# Designing an antibody Fv against a PqqD family protein

The target is a bacterial PqqD family protein.

Target sequence: MKPVIDLNAVCEKSPDVIAREIEDEILIVPLVAGIGDADDELYTLNETGQAIWQALDGRRTLNEVAALLAEEFDAPLDEVNTDVLGFTVELTGRGILVAKS

Starting Fv, numbered sequentially along each chain: VH: QVQLQQSGPRLVRPSQTLSLTCAISGDSVTNRNYSWSWIRQSPSRGLEWLGRTRFRLRLVNDYAVSVKSRITVNPDTSRNQFTLQLNSVTPEDTALYYCARTDEEGYIRLTGKTDYWGQGTLVTVSS VL: QSALTQPASVSGSPGQSITISCTGTSSDIRSYLGFNWYQQHPDKAPKVLLYEDSKRYSGVSSRFSGSKSGNTASLTISGLQAEDQADYHCSSLVLKGRLVFGGGTKLTVL

Co-folded model of the target and the binder:
């Protein structure tokens, strides 16, 4: 059973990936087999994904991440919550993020 | 049901500003899952993406490097349309201009799928 | 020139299969990003045929198929018909989610 990710979760970047900034984009590079959907798959974050990625520190809950981003972007909190959850579920499912207790 | 209808002048003199409008029906210019693009086509360069506008977290505009200093793409949410302004045009800007809808769903991989296109506007830049 | 290279023209006879290639020639083209294909008849806007290398858009005939190997995408049209005579464009994404298009391929059905 996979754990359910909700806004009370704390997530951190997997130690099995590295992030490289290339020309103001974030490229995520798996370091081991089994990360992502296919072997050697690389990922490029879009602008929304980059903002969320940069706000994840392994200490804040997703609620707290969303609140920071909503304030920073002057955006509706419910929309930011949707993006933070969607991002986190997607990347956790690929092994790029991992949930902490 | 999504339809993009273009309007704007077909003849522009060198050094002036080219302005085109794209009216959207069947969708919203503020739809978070899509961006709204301008793409032009000429015999010498083929299809050339110029830029986009989109709403996610905030309004985001991106432009091709080749025109970045001269281009503006603006949404008009009250009229459900978006515009192209290209300043300081030259005869090399003569082309068939399209507006189009591009898929922006997701966070980590964009498809770039462009599924709805306007009818096209042939703009001639000439004295 | 385009960061995506296509042959300028291809021809085939009715009933044959043909393949149009699209090769990334710039470091900006990433093999892990998907390629899209568009069909354009004279005086018409392009219509999307394939996306994510091989997925057919709704209503597109199974005669159109796609594949990718490295930085080269391929569009294959089987059972060639007169109505397939058109220009074909590939596209992909580069940095910052910007779109690039190939130079286009004119398909002539003889």
């Amino acid at each position: 059973m996979k754990p359910v990710i909700d806004l009370n979760a704390v997530c951190e970047k997997s130690p099995d990936v590295i992030a490289r900034e290339i020309e103001d984009e974030i490229l995520i590079v798996p370091l081991v087999a089994g990360i992502g959907d296919a072997d050697d798959e690389l990922y490029t974050l879009n602008e929304t994904g980059q903002a969320i990625w940069q706000a994840l520190d392994g200490r804040r809950t997703l609620n707290e991440v969303a609140a920071l981003l909503a304030e920073e972007f002057d955006a509706p909190l419910d929309e930011v919550n949707t993006d933070v959850l969607g991002f986190t579920v997607e990347l956790t499912g690929r092994g790029i993020l991992v949930a902490k207790s | 049901q999504v339809q993009l209808q273009q309007s704007g002048p077909r003849l522009v003199r060198p050094s002036q500003t080219l302005s085109l409008t794209c009216a959207i029906s069947g969708d919203s210019v503020t739809n978070r899952n899509y961006s709204w693009s301008w793409i032009r086509q000429s015999p010498s360069r083929g299809l050339e993406w110029l830029g986009r506008t989109r709403f996610r977290l905030r309004l985001v505009n991106d432009y091709a490097v080749s025109v970045k200093s001269r281009i503006t793409v603006n949404p008009d949410t009250s009229r459900n349309q978006f515009t192209l302004q290209l300043n300081s045009v030259t005869p090399e800007d003569t082309a068939l201009y399209y507006c189009a809808r591009t898929d922006e769903e997701g966070y980590i991989r964009l498809t770039g799928k462009t599924d709805y296109w306007g009818q096209g506007t042939l703009v001639t830049v000439s004295s | 020139q385009s960061a995506l290279t296509q042959p300028a023209s291809v021809s085939g006879s009715p009933g044959q299969s043909i393949t149009i290639s699209c090769t990334g020639t710039s470091s900006d083209i990433r093999s892990y990003l998907g390629f899209n294909w568009y069909q354009q008849h004279p005086d018409k806007a392009p219509k999307v045929l394939l996306y994510e290398d091989s997925k057919r858009y709704s209503g597109v005939s199974s005669r159109f198929s796609g594949s990718k190997s490295g930085n080269t995408a391929s569009l294959t049209i089987s059972g060639l018909q007169a109505e397939d005579q058109a220009d074909y464009h590939c596209s992909s994404l580069v940095l910052k989610g910007r779109l690039v298009f190939g130079g286009g391929t004119k398909l002539t059905v003889l």

None of these antibodies has been made or tested, so every structure and binding effect is a prediction.

## The heavy-chain loops and their light-chain neighbours

Design 1 makes heavy-chain Y107G + light-chain R30N in the starting Fv, our reference until a design improves on it. Tyr107 packs against target Thr48, Asp83, Gly86 and Phe87, hydrogen-bonds to Asp83 and pairs backbones with Asn46, while Arg30 grazes target Ile22 and Leu27. The sequence containing both changes is predicted to bind far more loosely. No reliable complex emerges. Losing the well-packed ring is the likeliest cause, though the two effects cannot be separated.

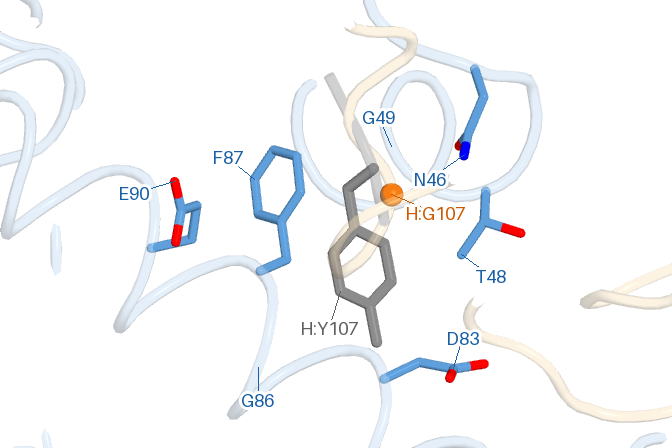
Heavy-chain Y107G beside target Asn46, Asp83 and Phe87, with the old side chain gray, the new residue orange and the target blue. Only one of the repeated predictions is pictured each time, with dashes for its possible hydrogen bonds; some don't hold up in repeat predictions, and the text doesn't count them.

Design 2 is heavy-chain L57G + light-chain Y32R. Leu57 rests against target Thr48, Phe73 and Val80, and Tyr32 against target Leu42. After these changes, the predicted affinity is much lower. The Fv has no dependable placement, perhaps because glycine empties one nonpolar contact while arginine brings charge to another.

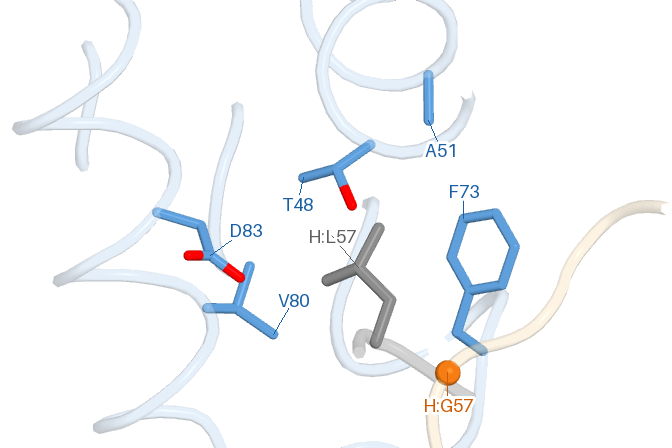
Heavy-chain L57G, overlaid on the reference pose, near target Thr48, Phe73 and Val80.

Design 3 is heavy-chain L57I + I108D, altering the leucine beside target Phe73 and the isoleucine that touches target Tyr43, Leu45, Leu91 and Arg94. Introducing the pair sharply lowers the computed affinity. The pose is uncertain, but the cost of burying a carboxylate in a largely hydrophobic patch makes Asp108 the stronger suspect.

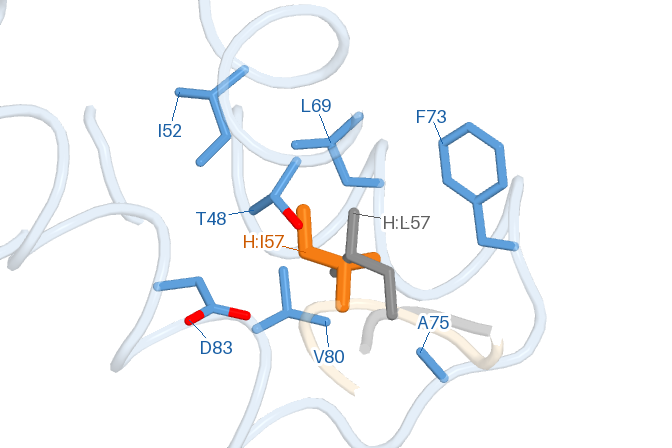
Heavy-chain L57I near target Thr48, Phe73 and Val80.

Design 4, light-chain Y32L, replaces the ring lying on target Leu42. This variant is predicted to be about as good a binder as the reference, and is not kept. Leucine touches the same residue, suggesting that the contact needs no aromatic ring. Heavy-chain Tyr107 gains a hydrogen bond to the target Asp83 backbone and light-chain Lys96 meets target Glu23, without evident benefit.

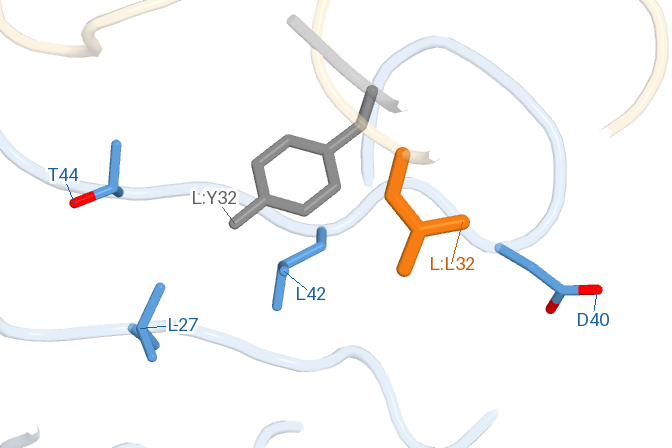
Light-chain Y32L near target Leu27 and Leu42.

Design 5 is heavy-chain R58F + Y107R. Arg58 forms a salt bridge with target Glu47 and touches Phe73, while Tyr107 lies against the target helix bearing Asp83 and Phe87. The resulting sequence is expected to bind much more weakly. No convincing pose is found. Arginine may be a poor substitute for the flat ring despite the nearby acid, and the lost salt bridge could also contribute.

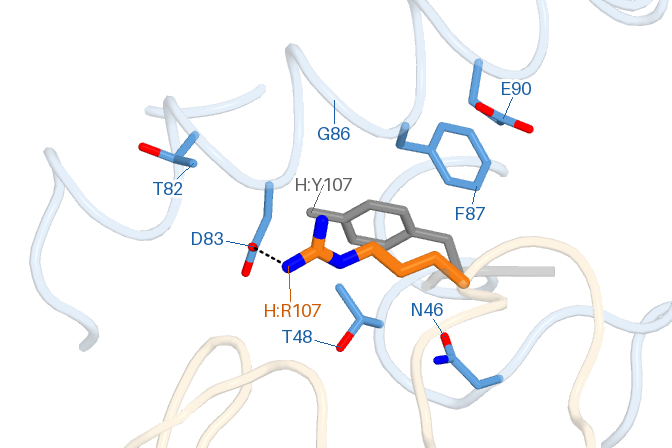
Heavy-chain Y107R near target Asp83, Phe87 and Glu90.

Design 6 is heavy-chain I108L + R109Y. Ile108 occupies the patch around target Leu45, and Arg109 sits close to the similarly charged target Arg94. After these changes, the modelled affinity is higher, and this design becomes the reference. Leu108 keeps the same partners, while Tyr109 packs along target Thr44, Leu45 and Asn46 and pairs backbones with Thr44. Heavy-chain Tyr107 also bonds to the target Asp83 backbone. Relieved repulsion and added packing plausibly explain the gain, although neither change is tested alone.

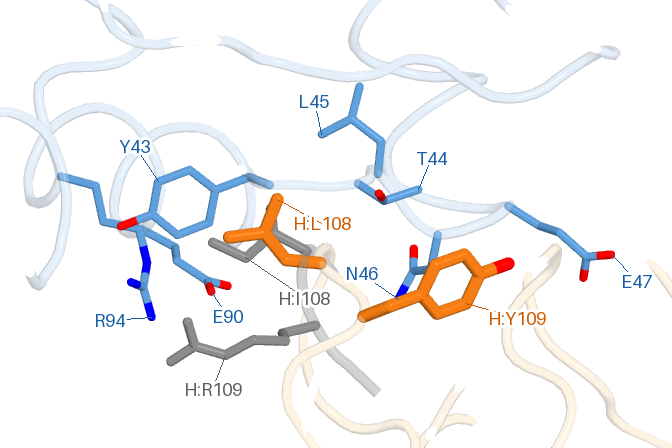
Heavy-chain I108L + R109Y near target Tyr43, Thr44, Leu45 and Arg94.

## The acidic edge around target Glu23, and heavy-chain partners

Design 7 is heavy-chain Y109K + light-chain L95K. Tyr109 follows target Thr44 to Asn46, and Leu95 touches target Glu25. Introducing the two lysines greatly reduces the predicted affinity. With no trustworthy pose, we can only infer that losing the ring's packing outweighs any attraction to the target's acids.

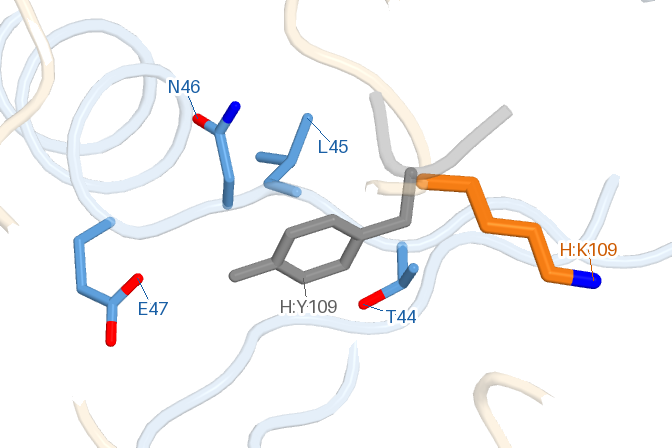
Heavy-chain Y109K near target Thr44, Leu45 and Asn46.

Design 8 is light-chain R30W + L95N. In the reference, Arg30 now forms a salt bridge with target Glu23, hydrogen-bonds to the Ile22 backbone and lies against Ile22 and Leu27; Leu95 contacts target Glu25. The variant is predicted to be a worse binder than the reference. Trp30 touches Ile22 and Glu23 without either polar bond, Asn95 scarcely reaches Glu25, and heavy-chain Leu108 loses target Leu91. Any of these losses could contribute.

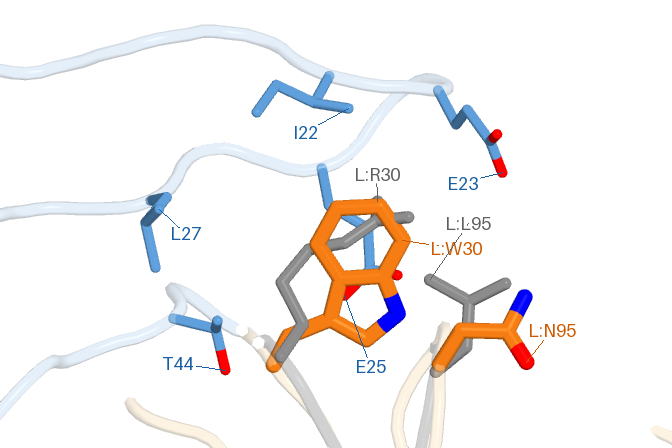
Light-chain R30W + L95N near target Ile22, Glu23 and Glu25.

Design 9 is heavy-chain L108Y + light-chain R30Y. Leu108 sits among target Tyr43, Leu45, Leu91 and Arg94, while Arg30 holds target Ile22 and Glu23. The sequence with both tyrosines is computed to bind far less tightly. Its placement is unresolved. One ring may crowd the leucine's site, and the other cannot replace a salt bridge.

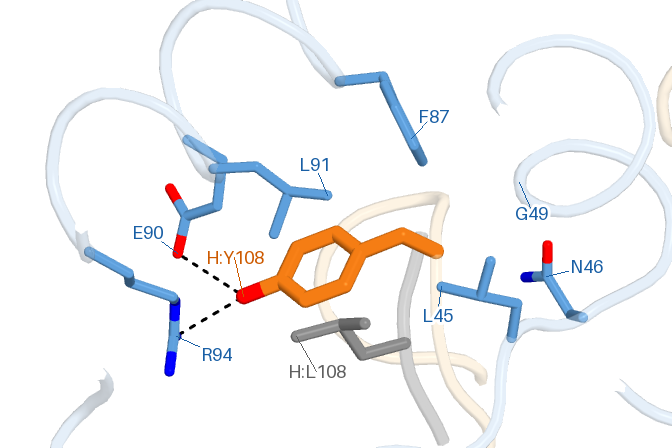
Heavy-chain L108Y near target Leu45, Leu91 and Arg94.

Design 10 is heavy-chain Y109P + light-chain R30K, replacing the residues that bond to the backbones of target Thr44 and Ile22, respectively. After these changes, the expected affinity is much lower. No credible complex forms. Lysine preserves the charge, but proline lacks both an aromatic ring and a backbone NH, so it is probably the more disruptive change.

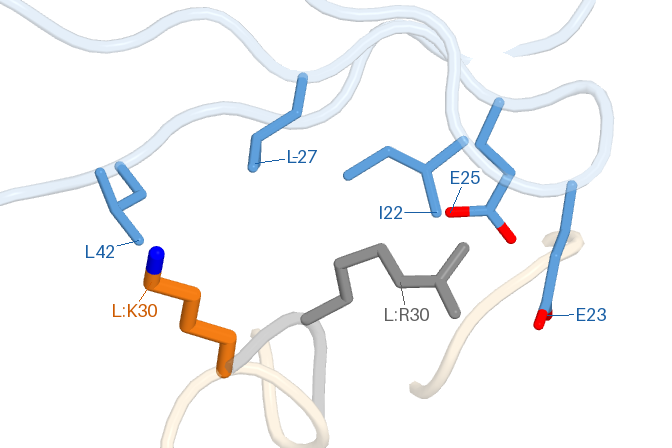
Light-chain R30K, overlaid on the reference pose, near target Ile22 and Glu23.

Design 11 is heavy-chain R32T + light-chain R30H. Arg32 touches target Glu79 and pairs with Asp83, as Arg30 pairs with target Glu23. Introducing these changes lowers the modelled affinity steeply. The contacts cannot be read reliably, but removing two positive charges from opposite an acidic surface is a reasonable explanation.

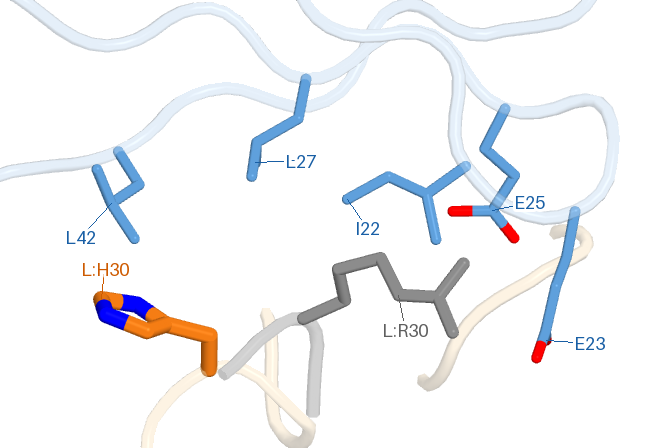
Light-chain R30H, overlaid on the reference pose, near target Glu23 and Glu25.

Design 12 makes light-chain R30M alone, at the arginine contacting target Ile22, Glu23 and Leu27. The variant is a weaker predicted binder than the reference. Methionine still packs against Ile22 and Leu27 but makes neither the salt bridge nor the hydrogen bond, suggesting that packing alone is insufficient. Heavy-chain Tyr107 also loses its bond to the target Asp83 backbone.

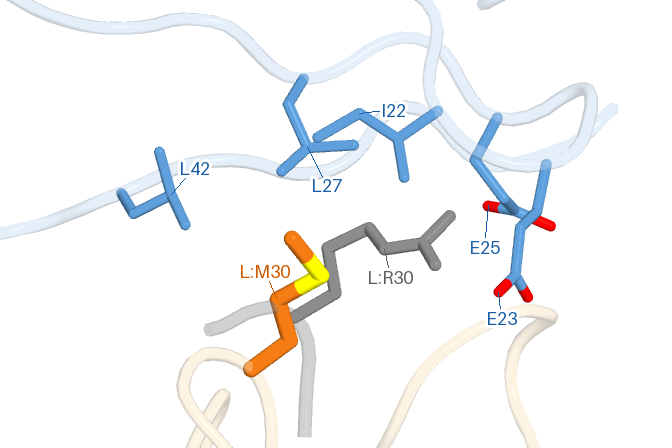
Light-chain R30M near target Ile22, Glu23 and Leu27.

Design 13, light-chain R30Y, replaces the same partner of target Glu23 with a ring. This sequence is predicted to bind more loosely. It retains the same packing and loses the same bonds as the methionine variant, again pointing to arginine's polar tip. The decline is smaller than in design 9, implying that heavy-chain L108Y does additional harm there.

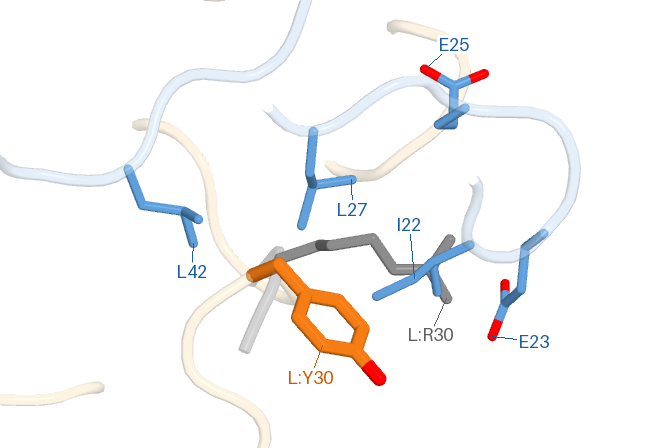
Light-chain R30Y near target Ile22, Glu23 and Leu27.

## The target helices and the rim of the interface

Design 14, still built on design 6, is heavy-chain V60S. Val60 lies against target Glu47. After this change, the predicted affinity is higher, and the design becomes the reference. Ser60 hydrogen-bonds to Glu47, and a hydroxyl probably suits this carboxylate better than valine's methyl groups, which can displace water without replacing its bonds.

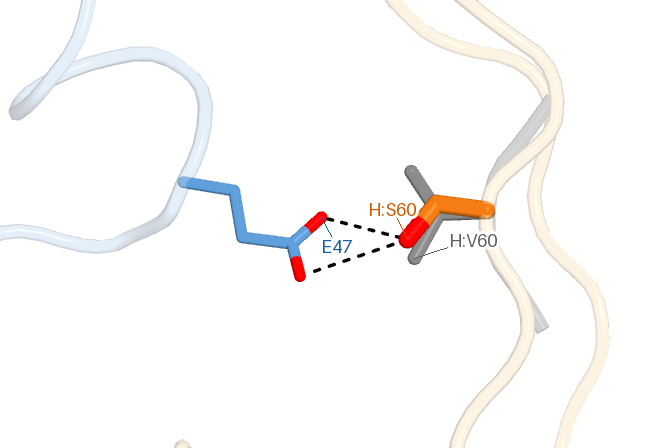
Heavy-chain V60S beside target Glu47.

Design 15 is heavy-chain L57V + Y107I. Leu57 touches target Thr48 and Phe73, while Tyr107 keeps its earlier contacts and now reaches target Ile52. Introducing both changes greatly lowers the computed affinity. The pose is again uncertain. These shorter, beta-branched side chains may fill their sites poorly, and isoleucine has no hydroxyl to offer target Asp83.

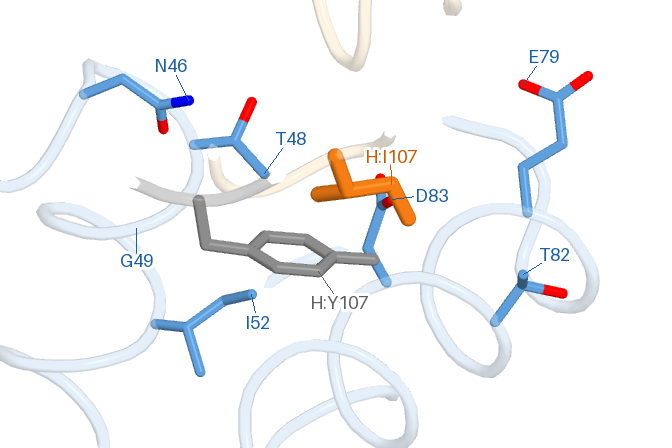
Heavy-chain Y107I, overlaid on the reference pose, near target Thr48, Ile52 and Asp83.

Design 16 is light-chain L33K + L95R. Leu33 only brushes target Thr44, and Leu95 now makes marginal contact with target Glu23 and Glu25. The variant is predicted to be a better binder than the reference, and replaces it. Lys33 packs against target Leu42, and Arg95 forms a salt bridge with Glu23. Elsewhere, light-chain Lys68 pairs with target Asp40 and heavy-chain Arg32 touches target Thr82. Long cationic side chains seem to suit this acidic rim, though the credit belongs to the pair.

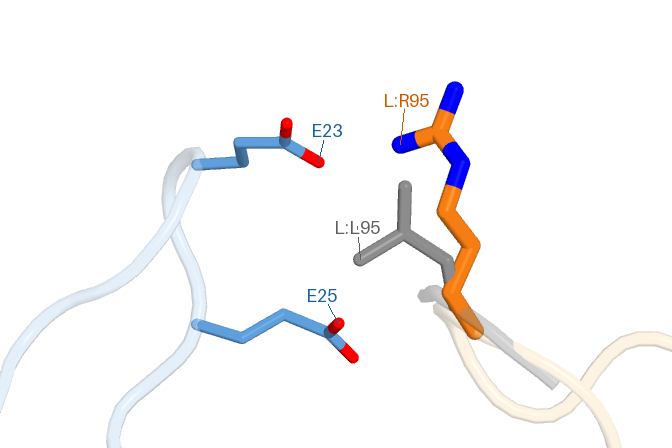
Light-chain L95R near target Glu23 and Glu25.

Design 17 is heavy-chain R56Q. Arg56 leans on target Thr48 and forms a salt bridge with Asp83. The sequence containing glutamine is predicted to bind far more loosely. Gln56 still touches Thr48 and hydrogen-bonds to it and to target Asn46, and nearby heavy-chain residues gain contacts with target Glu79 and Asp83. However, the salt bridge is gone, and heavy-chain Tyr107 loses target Gly49, Ile52 and its bond to the Asp83 backbone. The new contacts apparently cannot repay the lost charge and the disturbed tyrosine.

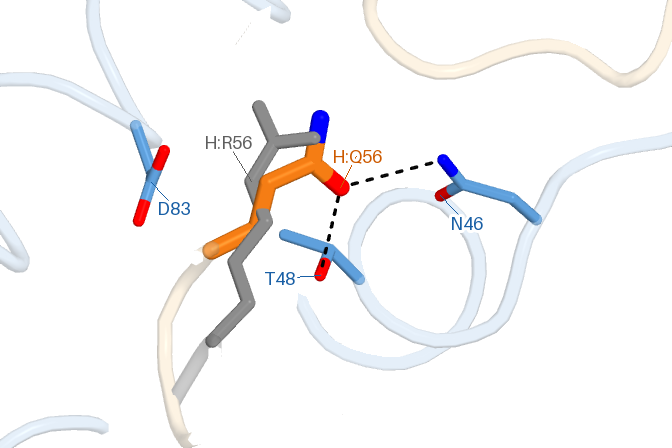
Heavy-chain R56Q near target Asn46, Thr48 and Asp83.

## The interface as a whole

The best Fv is design 16, carrying heavy-chain V60S + I108L + R109Y and light-chain L33K + L95R. It is predicted to bind far better than the starting Fv.

Final sequence: VH: QVQLQQSGPRLVRPSQTLSLTCAISGDSVTNRNYSWSWIRQSPSRGLEWLGRTRFRLRLSNDYAVSVKSRITVNPDTSRNQFTLQLNSVTPEDTALYYCARTDEEGYLYLTGKTDYWGQGTLVTVSS VL: QSALTQPASVSGSPGQSITISCTGTSSDIRSYKGFNWYQQHPDKAPKVLLYEDSKRYSGVSSRFSGSKSGNTASLTISGLQAEDQADYHCSSLVRKGRLVFGGGTKLTVL

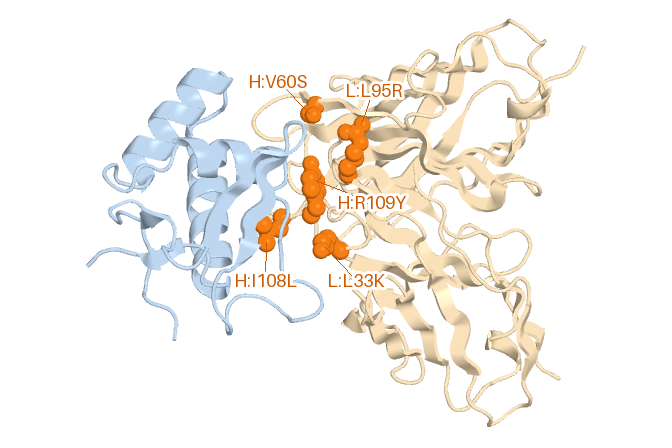
The final complex, with the target pale blue, the Fv pale orange and side chains that differ from the start as orange spheres.

The predictions favor a heavy-chain core with tyrosine at 107 against the target helices, a medium-sized aliphatic residue at 108 beside target Leu45, and tyrosine at 109 along target Thr44 to Asn46. Heavy-chain Leu57 adds nonpolar packing against target Phe73. These preferences rest largely on paired changes, so each is less certain individually.

Around that core, the predictions favor partners for the target's acids: heavy-chain Arg32 and Arg56 for Asp83, heavy-chain Ser60 for Glu47, and light-chain Arg30 and Arg95 for Glu23, accompanied by light-chain Lys33 beside target Leu42. Single changes support Arg56, Ser60 and Arg30 most directly. Light-chain position 32 accepts either tyrosine or leucine in the starting Fv.

They argue against shrinking the core side chains, placing charge at heavy-chain positions 107 to 109, adding a bulky ring at 108 or proline at 109, and trading the salt bridges of heavy-chain Arg56 or light-chain Arg30 for neutral contacts.